User: The target is a bacterial D,D-heptose 1,7-bisphosphate phosphatase. The binder, a nanobody, covers a surface built from two helical stretches (residues 71 to 80 and 118 to 123), a loop (82 to 86) and a strand (87 to 90). What is that surface like, chemically?

Model: Mixed. Ile88, Tyr89 and Met123 offer greasy or aromatic patches, while Glu76, Lys84, Asp86, Arg118 and Glu122 bring charge. The binder's long CDR3 lies over the strand and loop, and its CDR2 sits near Glu76 and Ala80.

User: Here are the starting sequences, numbered sequentially along each chain.
Target: MSGIPAVFIDRDGTLSEEIGYVNHVSRFKLLEKSAAAIKKLNEANVPAVLVTNQAGVARGYFPERLIADVHVRMNELLAAGGAKLDGIYYCPHHPTAGEPPYRMDCDCRKPKTGLIDRAAAEMGLDAARSYMIGDKLSDVALAKRAGCAAGILVLTGYGRGDWEFNREREGVEPDFIAEDLLEAVDWLLKDLASRA
Starting binder, the current lead: QVQLVESGGGLVQAGGSLRLSCAASGSISSNNTMGWYRQAPGKERELVAAITGSGLTGYADSVKGRFTISRDNAKNTVYLQMNSLKPEDTAVYYCNFEVYRERPGSLLPEDYWGKGTPVTVSS

Computed backbone of the complex, before any changes:
Amino acid sequence: MSGIPAVFIDRDGTLSEEIGYVNHVSRFKLLEKSAAAIKKLNEANVPAVLVTNQAGVARGYFPERLIADVHVRMNELLAAGGAKLDGIYYCPHHPTAGEPPYRMDCDCRKPKTGLIDRAAAEMGLDAARSYMIGDKLSDVALAKRAGCAAGILVLTGYGRGDWEFNREREGVEPDFIAEDLLEAVDWLLKDLASRA
Amino acid sequence: QVQLVESGGGLVQAGGSLRLSCAASGSISSNNTMGWYRQAPGKERELVAAITGSGLTGYADSVKGRFTISRDNAKNTVYLQMNSLKPEDTAVYYCNFEVYRERPGSLLPEDYWGKGTPVTVSS
Repeated sequence: MSGIPAVFIDRDGTLSEEIGYVNHVSRFKLLEKSAAAIKKLNEANVPAVLVTNQAGVARGYFPERLIADVHVRMNELLAAGGAKLDGIYYCPHHPTAGEPPYRMDCDCRKPKTGLIDRAAAEMGLDAARSYMIGDKLSDVALAKRAGCAAGILVLTGYGRGDWEFNREREGVEPDFIAEDLLEAVDWLLKDLASRA
Repeated sequence: QVQLVESGGGLVQAGGSLRLSCAASGSISSNNTMGWYRQAPGKERELVAAITGSGLTGYADSVKGRFTISRDNAKNTVYLQMNSLKPEDTAVYYCNFEVYRERPGSLLPEDYWGKGTPVTVSS
């Protein structure tokens, strides 16, 4: 059975404000258009799946329990905007910082594909028909490594700076560059429909 | 594990009001979202309103200002007050109870659904 298309979405700088490390629930804030963007995916019956690196756990900046608490708050803010995520996947590891079990050279730290691979297996998704959205060119690299239909760079968070100053070094080309998550979702829904 | 019992549906004239209720029983996590969805014939199920455990509310644009969601945590019951009803509100209304199942490295929604309560708004 082939899987269904989905949208993989980075958290910090894409769905939520980029502030470095969210070390308390009170510091988490959605970007202005994020709930509307996710709602469009919900209305189109396209799974919205968050994939995020949270190396602050490995670095000792906060406990892994904080990640769950932040994501509860995120889900509440999305629900108040009429939106919901269909899955949330995160990597708490770092290859050299911290202590076991968080210090490890894992398969899930982006741009490795482990978060997408796990989501696809657990949720019945087809990465080849899916999209990856993030505010770093490494998120576009993740899309390419995972064989996604498209990798989309948003210019929120780190995206504008990455596009202007790091594109030669990163060596990847986004399939689309959006001002924000809402524009990215509008584009990808049209792209998805054109492939049917 | 969680059972949902809806009530309050029926036939009503346009401009009228109905109040839906849904009681949840079983193992109830405080960290949940309750809500109402509806499905009209030939259409997909759509969100109408949601209310979080902390009391934040969200509404579909088509019902803002006319519908109010509320919850009674002591009774594990969610309510939908539907005022100024229109024929386009005709649908089967489903109660939803959503929790998030935590696993190492992931958080996935677990949804429980009621059997639905029909609402018909005549013109």
How are changes to it judged?

Model: By computation alone: the structures are modelled, and so is every verdict on whether a swap helps, hurts or leaves binding unchanged. Nothing here is measured.

User: Binder Ser54, in CDR2, hydrogen-bonds to target Glu76. If we introduced p.Ser54Arg, should we expect the binder to improve?

Model: No, expect a large decline. Arg54 still lies against Glu76 but loses the hydrogen bond. Opposite charge alone doesn't rescue it; the much larger side chain may fit poorly. The starting design stays the lead.

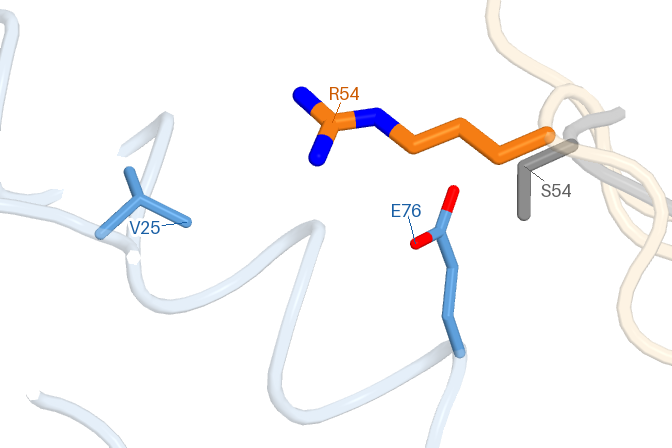
p.Ser54Arg near target Val25 and Glu76, with the old side chain gray, the new one orange and target residues blue. Each close-up shows one of several predicted models, with close polar atoms joined by dashes; the discussion ignores those that don't recur across predictions.

User: Pro104, in CDR3, makes a backbone hydrogen bond to target Arg118. Answer with up, down, or flat: how does the p.Pro104Trp variant affect binding?

Model: Down, and by a lot, is the prediction. The model can't settle on a reliable placement for this mutant, so its contacts can't be read. Trp's bulk is a plausible culprit. The lead is unchanged.

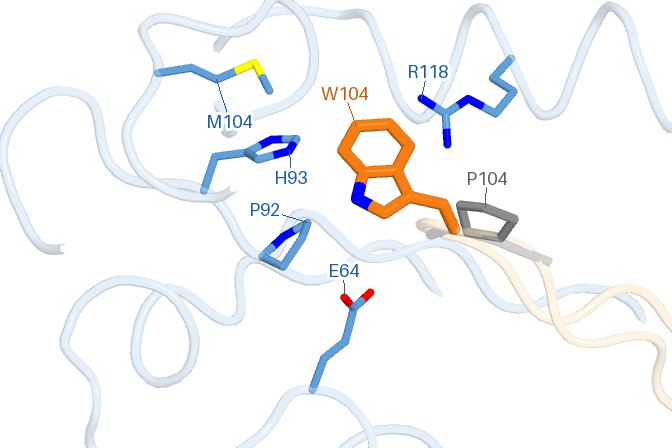
p.Pro104Trp with target Glu64, Pro92, His93, Met104 and Arg118.

User: Now two CDR3 swaps together. Ser106 rests on target Tyr89 and hydrogen-bonds to Arg118; Asp111 forms a salt bridge with Lys84. Is binding preserved in the p.Ser106Ala/p.Asp111Glu variant?

Model: Preserved and improved, by prediction, so both swaps carry forward. Ala106 keeps Tyr89 but gives up the hydrogen bond, and Glu111 keeps the salt bridge. Binder Tyr100 gains contact with Ile88, while Glu98 loses its salt bridge to Lys84 and Leu108 leaves Gly87. These contacts don't clearly explain the gain, nor say which swap earns it.

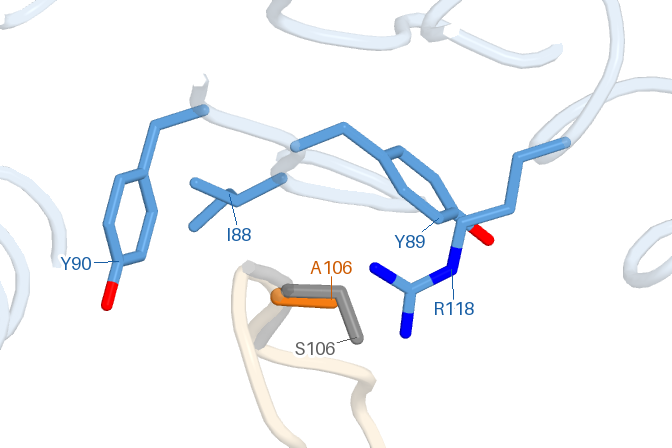
p.Ser106Ala with target Ile88, Tyr89, Tyr90 and Arg118.

User: In the new lead, CDR3 residue Pro109 sits against target Asp86. What happens to affinity when p.Pro109Leu is introduced?

Model: Affinity is predicted to rise, and the swap is kept. Leu109 reaches both Lys84 and Asp86 and adds a backbone-to-backbone hydrogen bond with Asp86. Nearby, Glu98 regains its Lys84 salt bridge, Tyr100 meets Leu85 and Thr33 meets Ala79, though Leu107 leaves His71. The longer, flexible side chain probably covers the loop better.

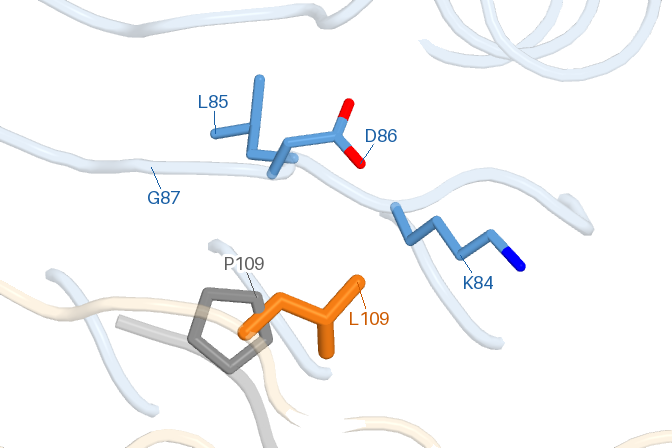
p.Pro109Leu with target Lys84, Leu85, Asp86 and Gly87.

User: Leu107 lies against target Ile88 and pairs with it backbone to backbone. If we introduced p.Leu107Glu, should we expect improvement?

Model: No, expect a decline. Glu107 keeps both Ile88 contacts and even gains a hydrogen bond to His71, while Glu98 no longer rests on Lys84. A likely cost is placing a charge beside greasy Ile88. The lead stands.

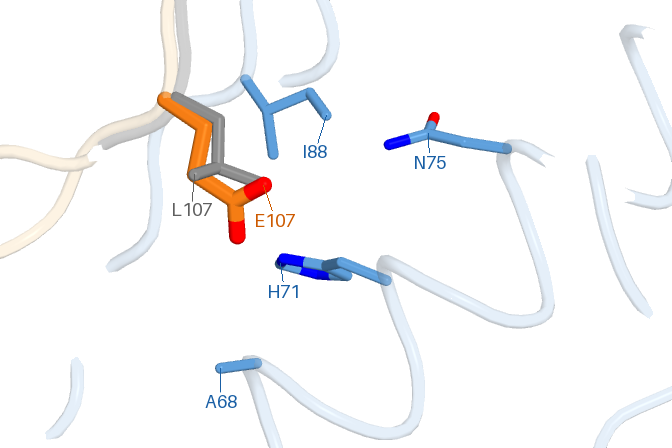
p.Leu107Glu with target Ala68, His71, Asn75 and Ile88.

User: Next door, Leu108 touches target Met123, and Leu109 holds Lys84 and Asp86, with its backbone bond to Asp86. Up, down, or flat for p.Leu108Tyr/p.Leu109Val?

Model: Down, with a large predicted loss. Tyr108 trades Met123 for hydrogen bonds to Arg118 and Glu122. Val109 merely grazes Asn75, and the backbone bond to Asp86 disappears, as does Glu98's salt bridge with Lys84. The weakened hold on the loop probably matters, but the swaps can't be separated. The lead remains.

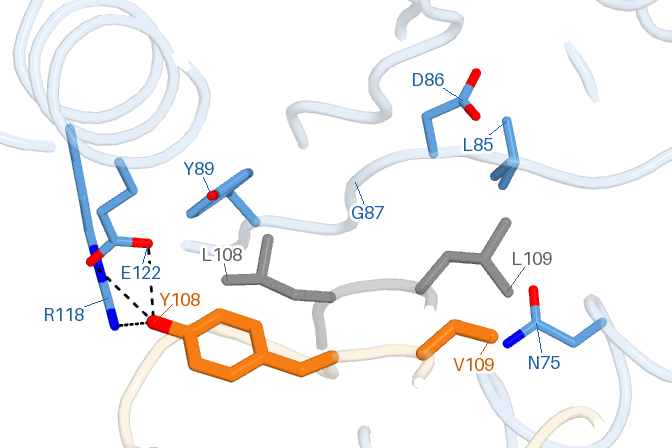
p.Leu108Tyr/p.Leu109Val with target Asn75, Leu85, Asp86, Gly87, Tyr89, Arg118 and Glu122.

User: Gly58, in CDR2, only grazes target Ala80, and Ala106 rests on Tyr89. Is binding preserved in the p.Gly58Met/p.Ala106Ile mutant?

Model: No, it's predicted to be greatly reduced. Met58 now covers Ala80 and Gly82, and Ile106 touches Tyr89 and Arg118, yet Pro104 loses its backbone hydrogen bond to Arg118. Added bulk may disturb the fit, though which swap is responsible is unknown. No change to the lead.

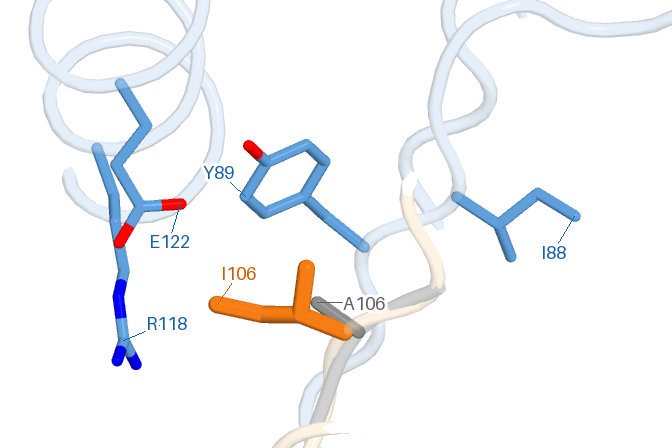
p.Ala106Ile with target Ile88, Tyr89, Arg118 and Glu122.

User: Take the same Gly58, plus Leu107 on target Ile88 and Leu108 on Met123. What happens to affinity with p.Gly58Asn/p.Leu107Glu/p.Leu108Arg?

Model: Affinity is predicted to fall. Asn58 settles on Ala80, Glu107 keeps its Ile88 contacts, and Arg108 stays on Met123 while its side chain hydrogen-bonds to the backbone of Glu122. Since p.Leu107Glu is also unfavorable alone, it probably contributes here. The lead holds.

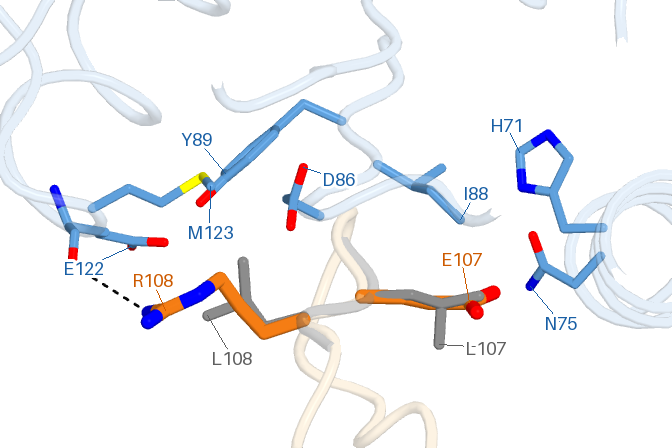
p.Leu107Glu/p.Leu108Arg with target His71, Asn75, Asp86, Ile88, Tyr89, Glu122 and Met123.

User: And Gly58, grazing target Ala80, changed by itself? If we introduced p.Gly58Asn, should we expect improvement?

Model: No, expect no meaningful change. Asn58 gains firmer contact with Ala80, but Leu47 leaves Gly82 and Glu98 no longer rests on Lys84. Those small shifts may offset one another. The swap isn't adopted.

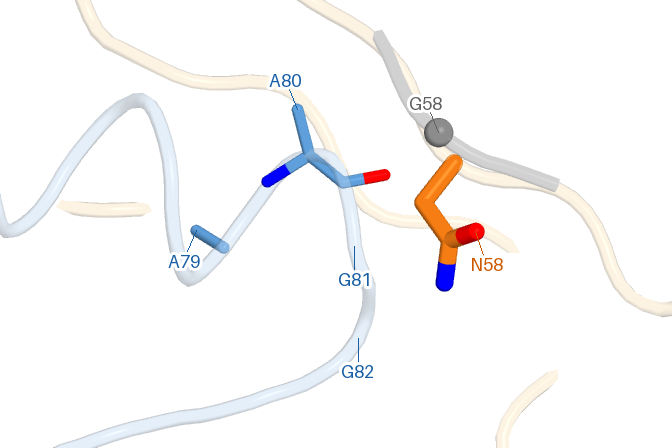
p.Gly58Asn with target Ala79, Ala80, Gly81 and Gly82.

User: Leu109 again, lying on target Lys84 and Asp86 with its backbone bond to Asp86. Up, down, or flat for p.Leu109Lys?

Model: Down, by prediction. Lys109 keeps those contacts and adds a salt bridge with Asp86; Tyr37 and Asn96 also gain hydrogen bonds to Lys84. More contacts, yet a worse outlook: putting a positive charge near Lys84 may cost more than the new bridge returns. The lead stays put.

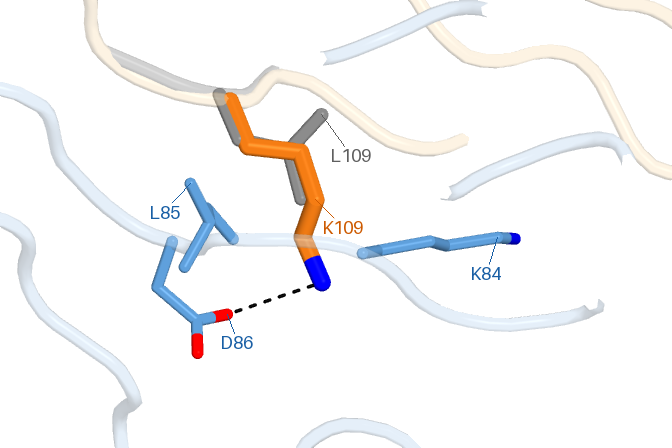
p.Leu109Lys with target Lys84, Leu85 and Asp86.

User: Gly53, in CDR2, just brushes target Glu76. Is binding preserved in the p.Gly53Arg variant?

Model: Yes, essentially preserved, the models suggest. Arg53 also just brushes Glu76, so the opposite charge doesn't turn into a firm contact. The lead is not updated.

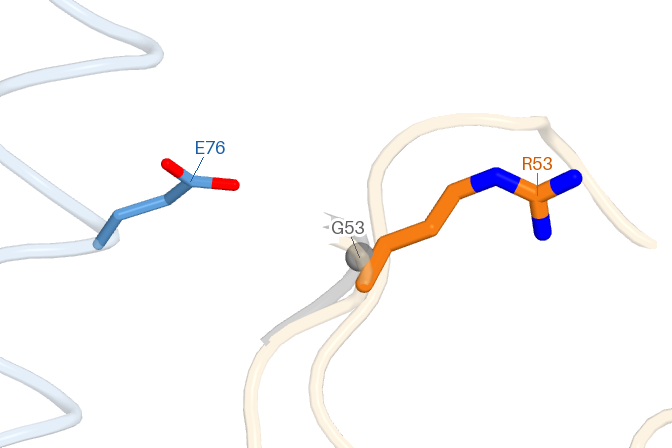
p.Gly53Arg with target Glu76.

User: In the current lead, Ser54 bonds to target Glu76 through both backbone and side chain, Arg103 grazes Arg118, and Leu108 touches Met123. What happens to affinity with p.Ser54Phe/p.Arg103Leu/p.Leu108Ile?

Model: Affinity is predicted to fall sharply. Phe54 covers Glu76 but loses both hydrogen bonds; Leu103 only grazes Arg118 and Glu122; Ile108 touches Tyr89 and Met123. A greasy ring against a charged Glu is a poor trade, though the other swaps may share the blame. The lead survives.

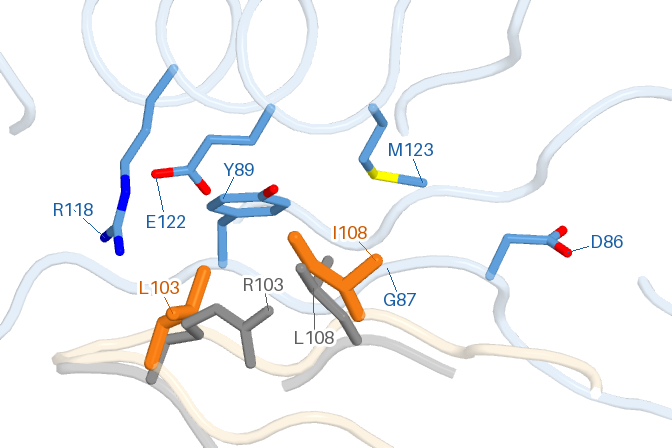
p.Arg103Leu/p.Leu108Ile with target Asp86, Gly87, Tyr89, Arg118, Glu122 and Met123.

User: Tyr100 covers target Asn75, Leu85 and Ile88, and its side chain bonds to Leu85's backbone. Ser54 and Leu107 hold Glu76 and Ile88 as before. If we introduced p.Ser54Thr/p.Tyr100Trp/p.Leu107Arg, should we expect improvement?

Model: No, expect a large decline. Thr54 keeps its side-chain bond to Glu76 but not the backbone one. Trp100 adds contact with Asp86 and loses the bond to Leu85. Arg107 keeps its Ile88 contacts, but its charge probably suits that greasy neighbor badly. The shares can't be divided, and the lead is unchanged.

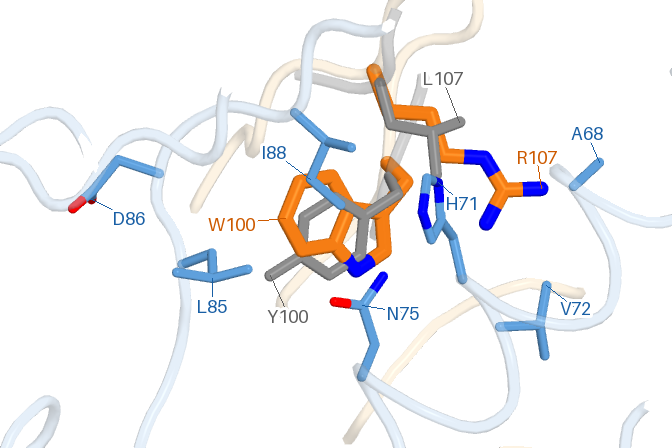
p.Tyr100Trp/p.Leu107Arg with target Ala68, His71, Val72, Asn75, Leu85, Asp86 and Ile88.

User: Ser30, in CDR1, has no steady target contact; Gly53 brushes target Glu76 and Gly58 grazes Ala80. Up, down, or flat for p.Ser30Arg/p.Gly53Arg/p.Gly58Asn?

Model: Up, by prediction, and all three swaps join the lead. Arg30 still finds no steady partner, Arg53 only brushes Glu76, and Asn58 rests on Ala80. Asn31 gains a hydrogen bond to Asn75, while Leu47 leaves Gly82. The swaps at 53 and 58 are each flat alone, so the gain comes from p.Ser30Arg or from the combination; the contacts don't settle which.

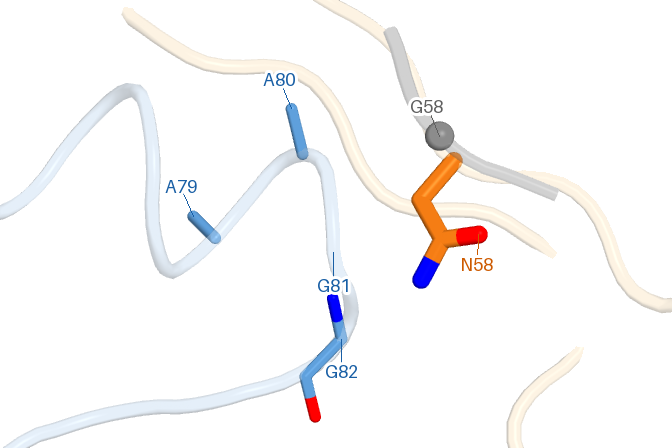
p.Gly58Asn with target Ala79, Ala80, Gly81 and Gly82.

User: Back to Pro104 and its backbone hydrogen bond to target Arg118. Is binding preserved in the p.Pro104Gly mutant?

Model: Yes, essentially preserved, as modelled. Gly104 keeps that bond and Arg103's backbone adds another to Arg118, but Gly105 loses its backbone pairing with Tyr90. Gain and loss may roughly cancel. Pro104 stays in the lead.

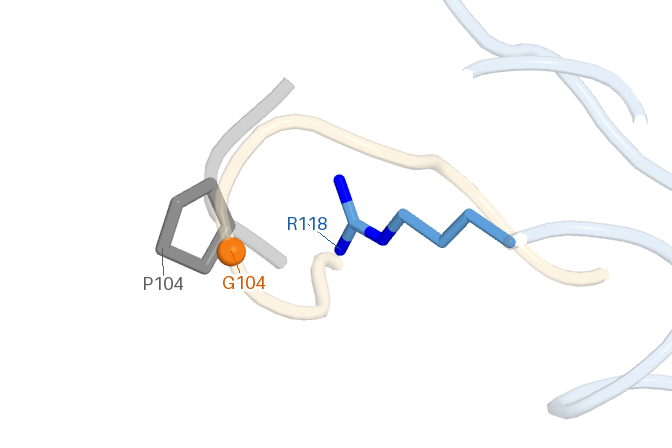
p.Pro104Gly with target Arg118.

User: Arg103 now forms a salt bridge with target Glu122, despite Arg118's like charge nearby. Ser54 holds Glu76, and Leu109 holds Lys84 and Asp86. What happens to affinity with p.Ser54Tyr/p.Arg103Ile/p.Leu109Trp?

Model: Affinity is predicted to fall steeply. Tyr54 covers Val72 and Glu76 without the hydrogen bonds, Ile103 only grazes Arg118 and Glu122, and Trp109 keeps Leu109's contacts. Glu98 and Glu111 both lose their salt bridges with Lys84. Lost charge pairing is a likely factor, but no single swap can be blamed. The lead holds.

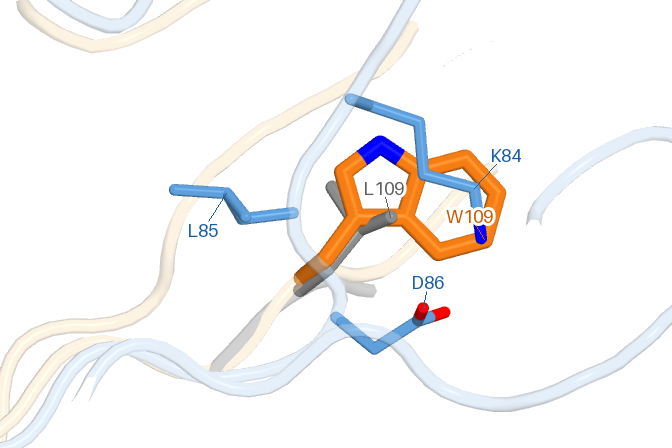
p.Leu109Trp with target Lys84, Leu85 and Asp86.

User: Leu107 and Leu109 each combine side-chain contact with a backbone bond, to target Ile88 and Asp86 respectively. If we introduced p.Leu107Thr/p.Leu109Asp, should we expect improvement?

Model: No, expect a large decline. Thr107 only skims Gly87 and Ile88, Asp109 sits beside like-charged Asp86, and both backbone bonds vanish. Tyr100 also loses Leu85 and Ile88. Repulsion at Asp86 probably contributes, though the two swaps aren't separated. The lead is retained.

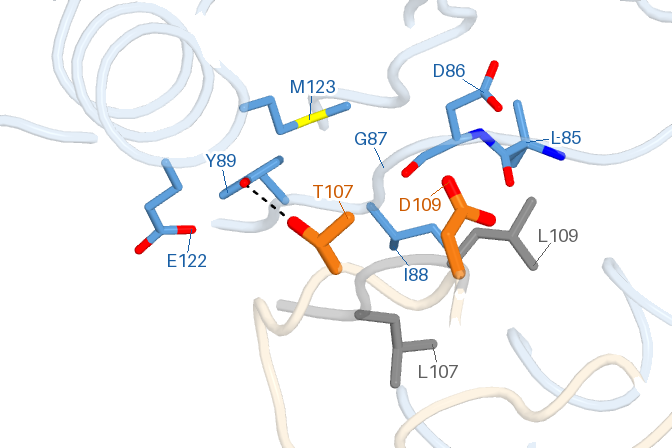
p.Leu107Thr/p.Leu109Asp with target Leu85, Asp86, Gly87, Ile88, Tyr89, Glu122 and Met123.

User: Pro104 bonds to target Arg118 and Gly105 to Tyr90, both through backbone, and Ala106 rests on Tyr89. Up, down, or flat for p.Pro104Leu/p.Gly105Phe/p.Ala106Trp?

Model: Down, by prediction. Leu104 has no steady contact. Phe105 keeps the Tyr90 pairing and spreads over Glu64, Pro92 and His93, while Trp106 reaches Tyr89, Arg118 and Glu122. Extra contact doesn't pay here; three bulkier side chains in a row may strain the loop. The lead is not replaced.

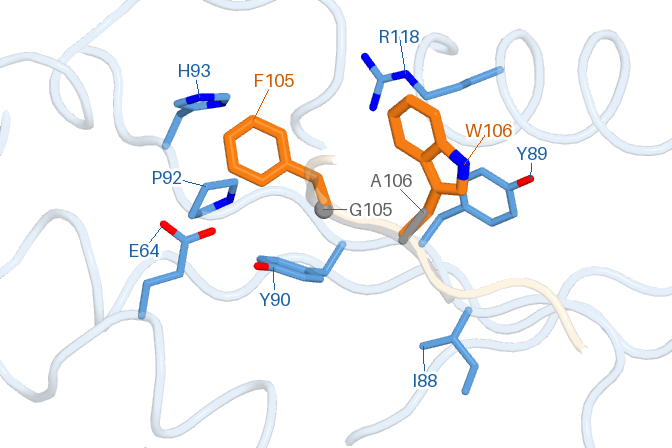
p.Pro104Leu/p.Gly105Phe/p.Ala106Trp with target Glu64, Ile88, Tyr89, Tyr90, Pro92, His93 and Arg118.

User: Which design is best overall, then?

Model: The one carrying p.Ser30Arg/p.Gly53Arg/p.Gly58Asn/p.Ser106Ala/p.Pro109Leu/p.Asp111Glu, predicted to bind far better than the start.
Best binder: QVQLVESGGGLVQAGGSLRLSCAASGSISRNNTMGWYRQAPGKERELVAAITRSGLTNYADSVKGRFTISRDNAKNTVYLQMNSLKPEDTAVYYCNFEVYRERPGALLLEEYWGKGTPVTVSS

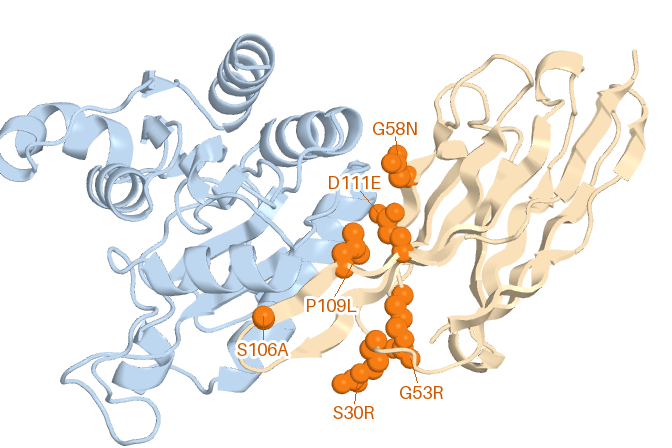
The whole complex, target pale blue and binder pale orange, with the side chains that differ from the start as orange spheres.

User: So what does this target want from a binder?

Model: The predictions favor a CDR3 that runs along the strand and loop. Position 107 wants a greasy Leu against Ile88; Glu is unfavorable alone, and Arg and Thr appear only in declining combinations. Position 109 wants Leu over Lys84 and Asp86: Pro and Lys are both predicted weaker, and Val, Trp and Asp fare badly in combinations. Leu108 is best kept on Met123, though its replacements were never tested alone.

Acidic residues at 98 and 111 suit Lys84, and Tyr100 suits the patch around Leu85 and Ile88. At 104, Gly is tolerated but Trp is not. Position 106 seems to prefer something small, with less certainty. In CDR2, small Ser54 fits Glu76, and Arg there is strongly disfavored. Positions 53 and 58 are forgiving, and Arg30 may help in their company.

Above all, avoid bulk or charge added merely to gain contacts: several mutants touch more of the target and are still predicted to bind worse.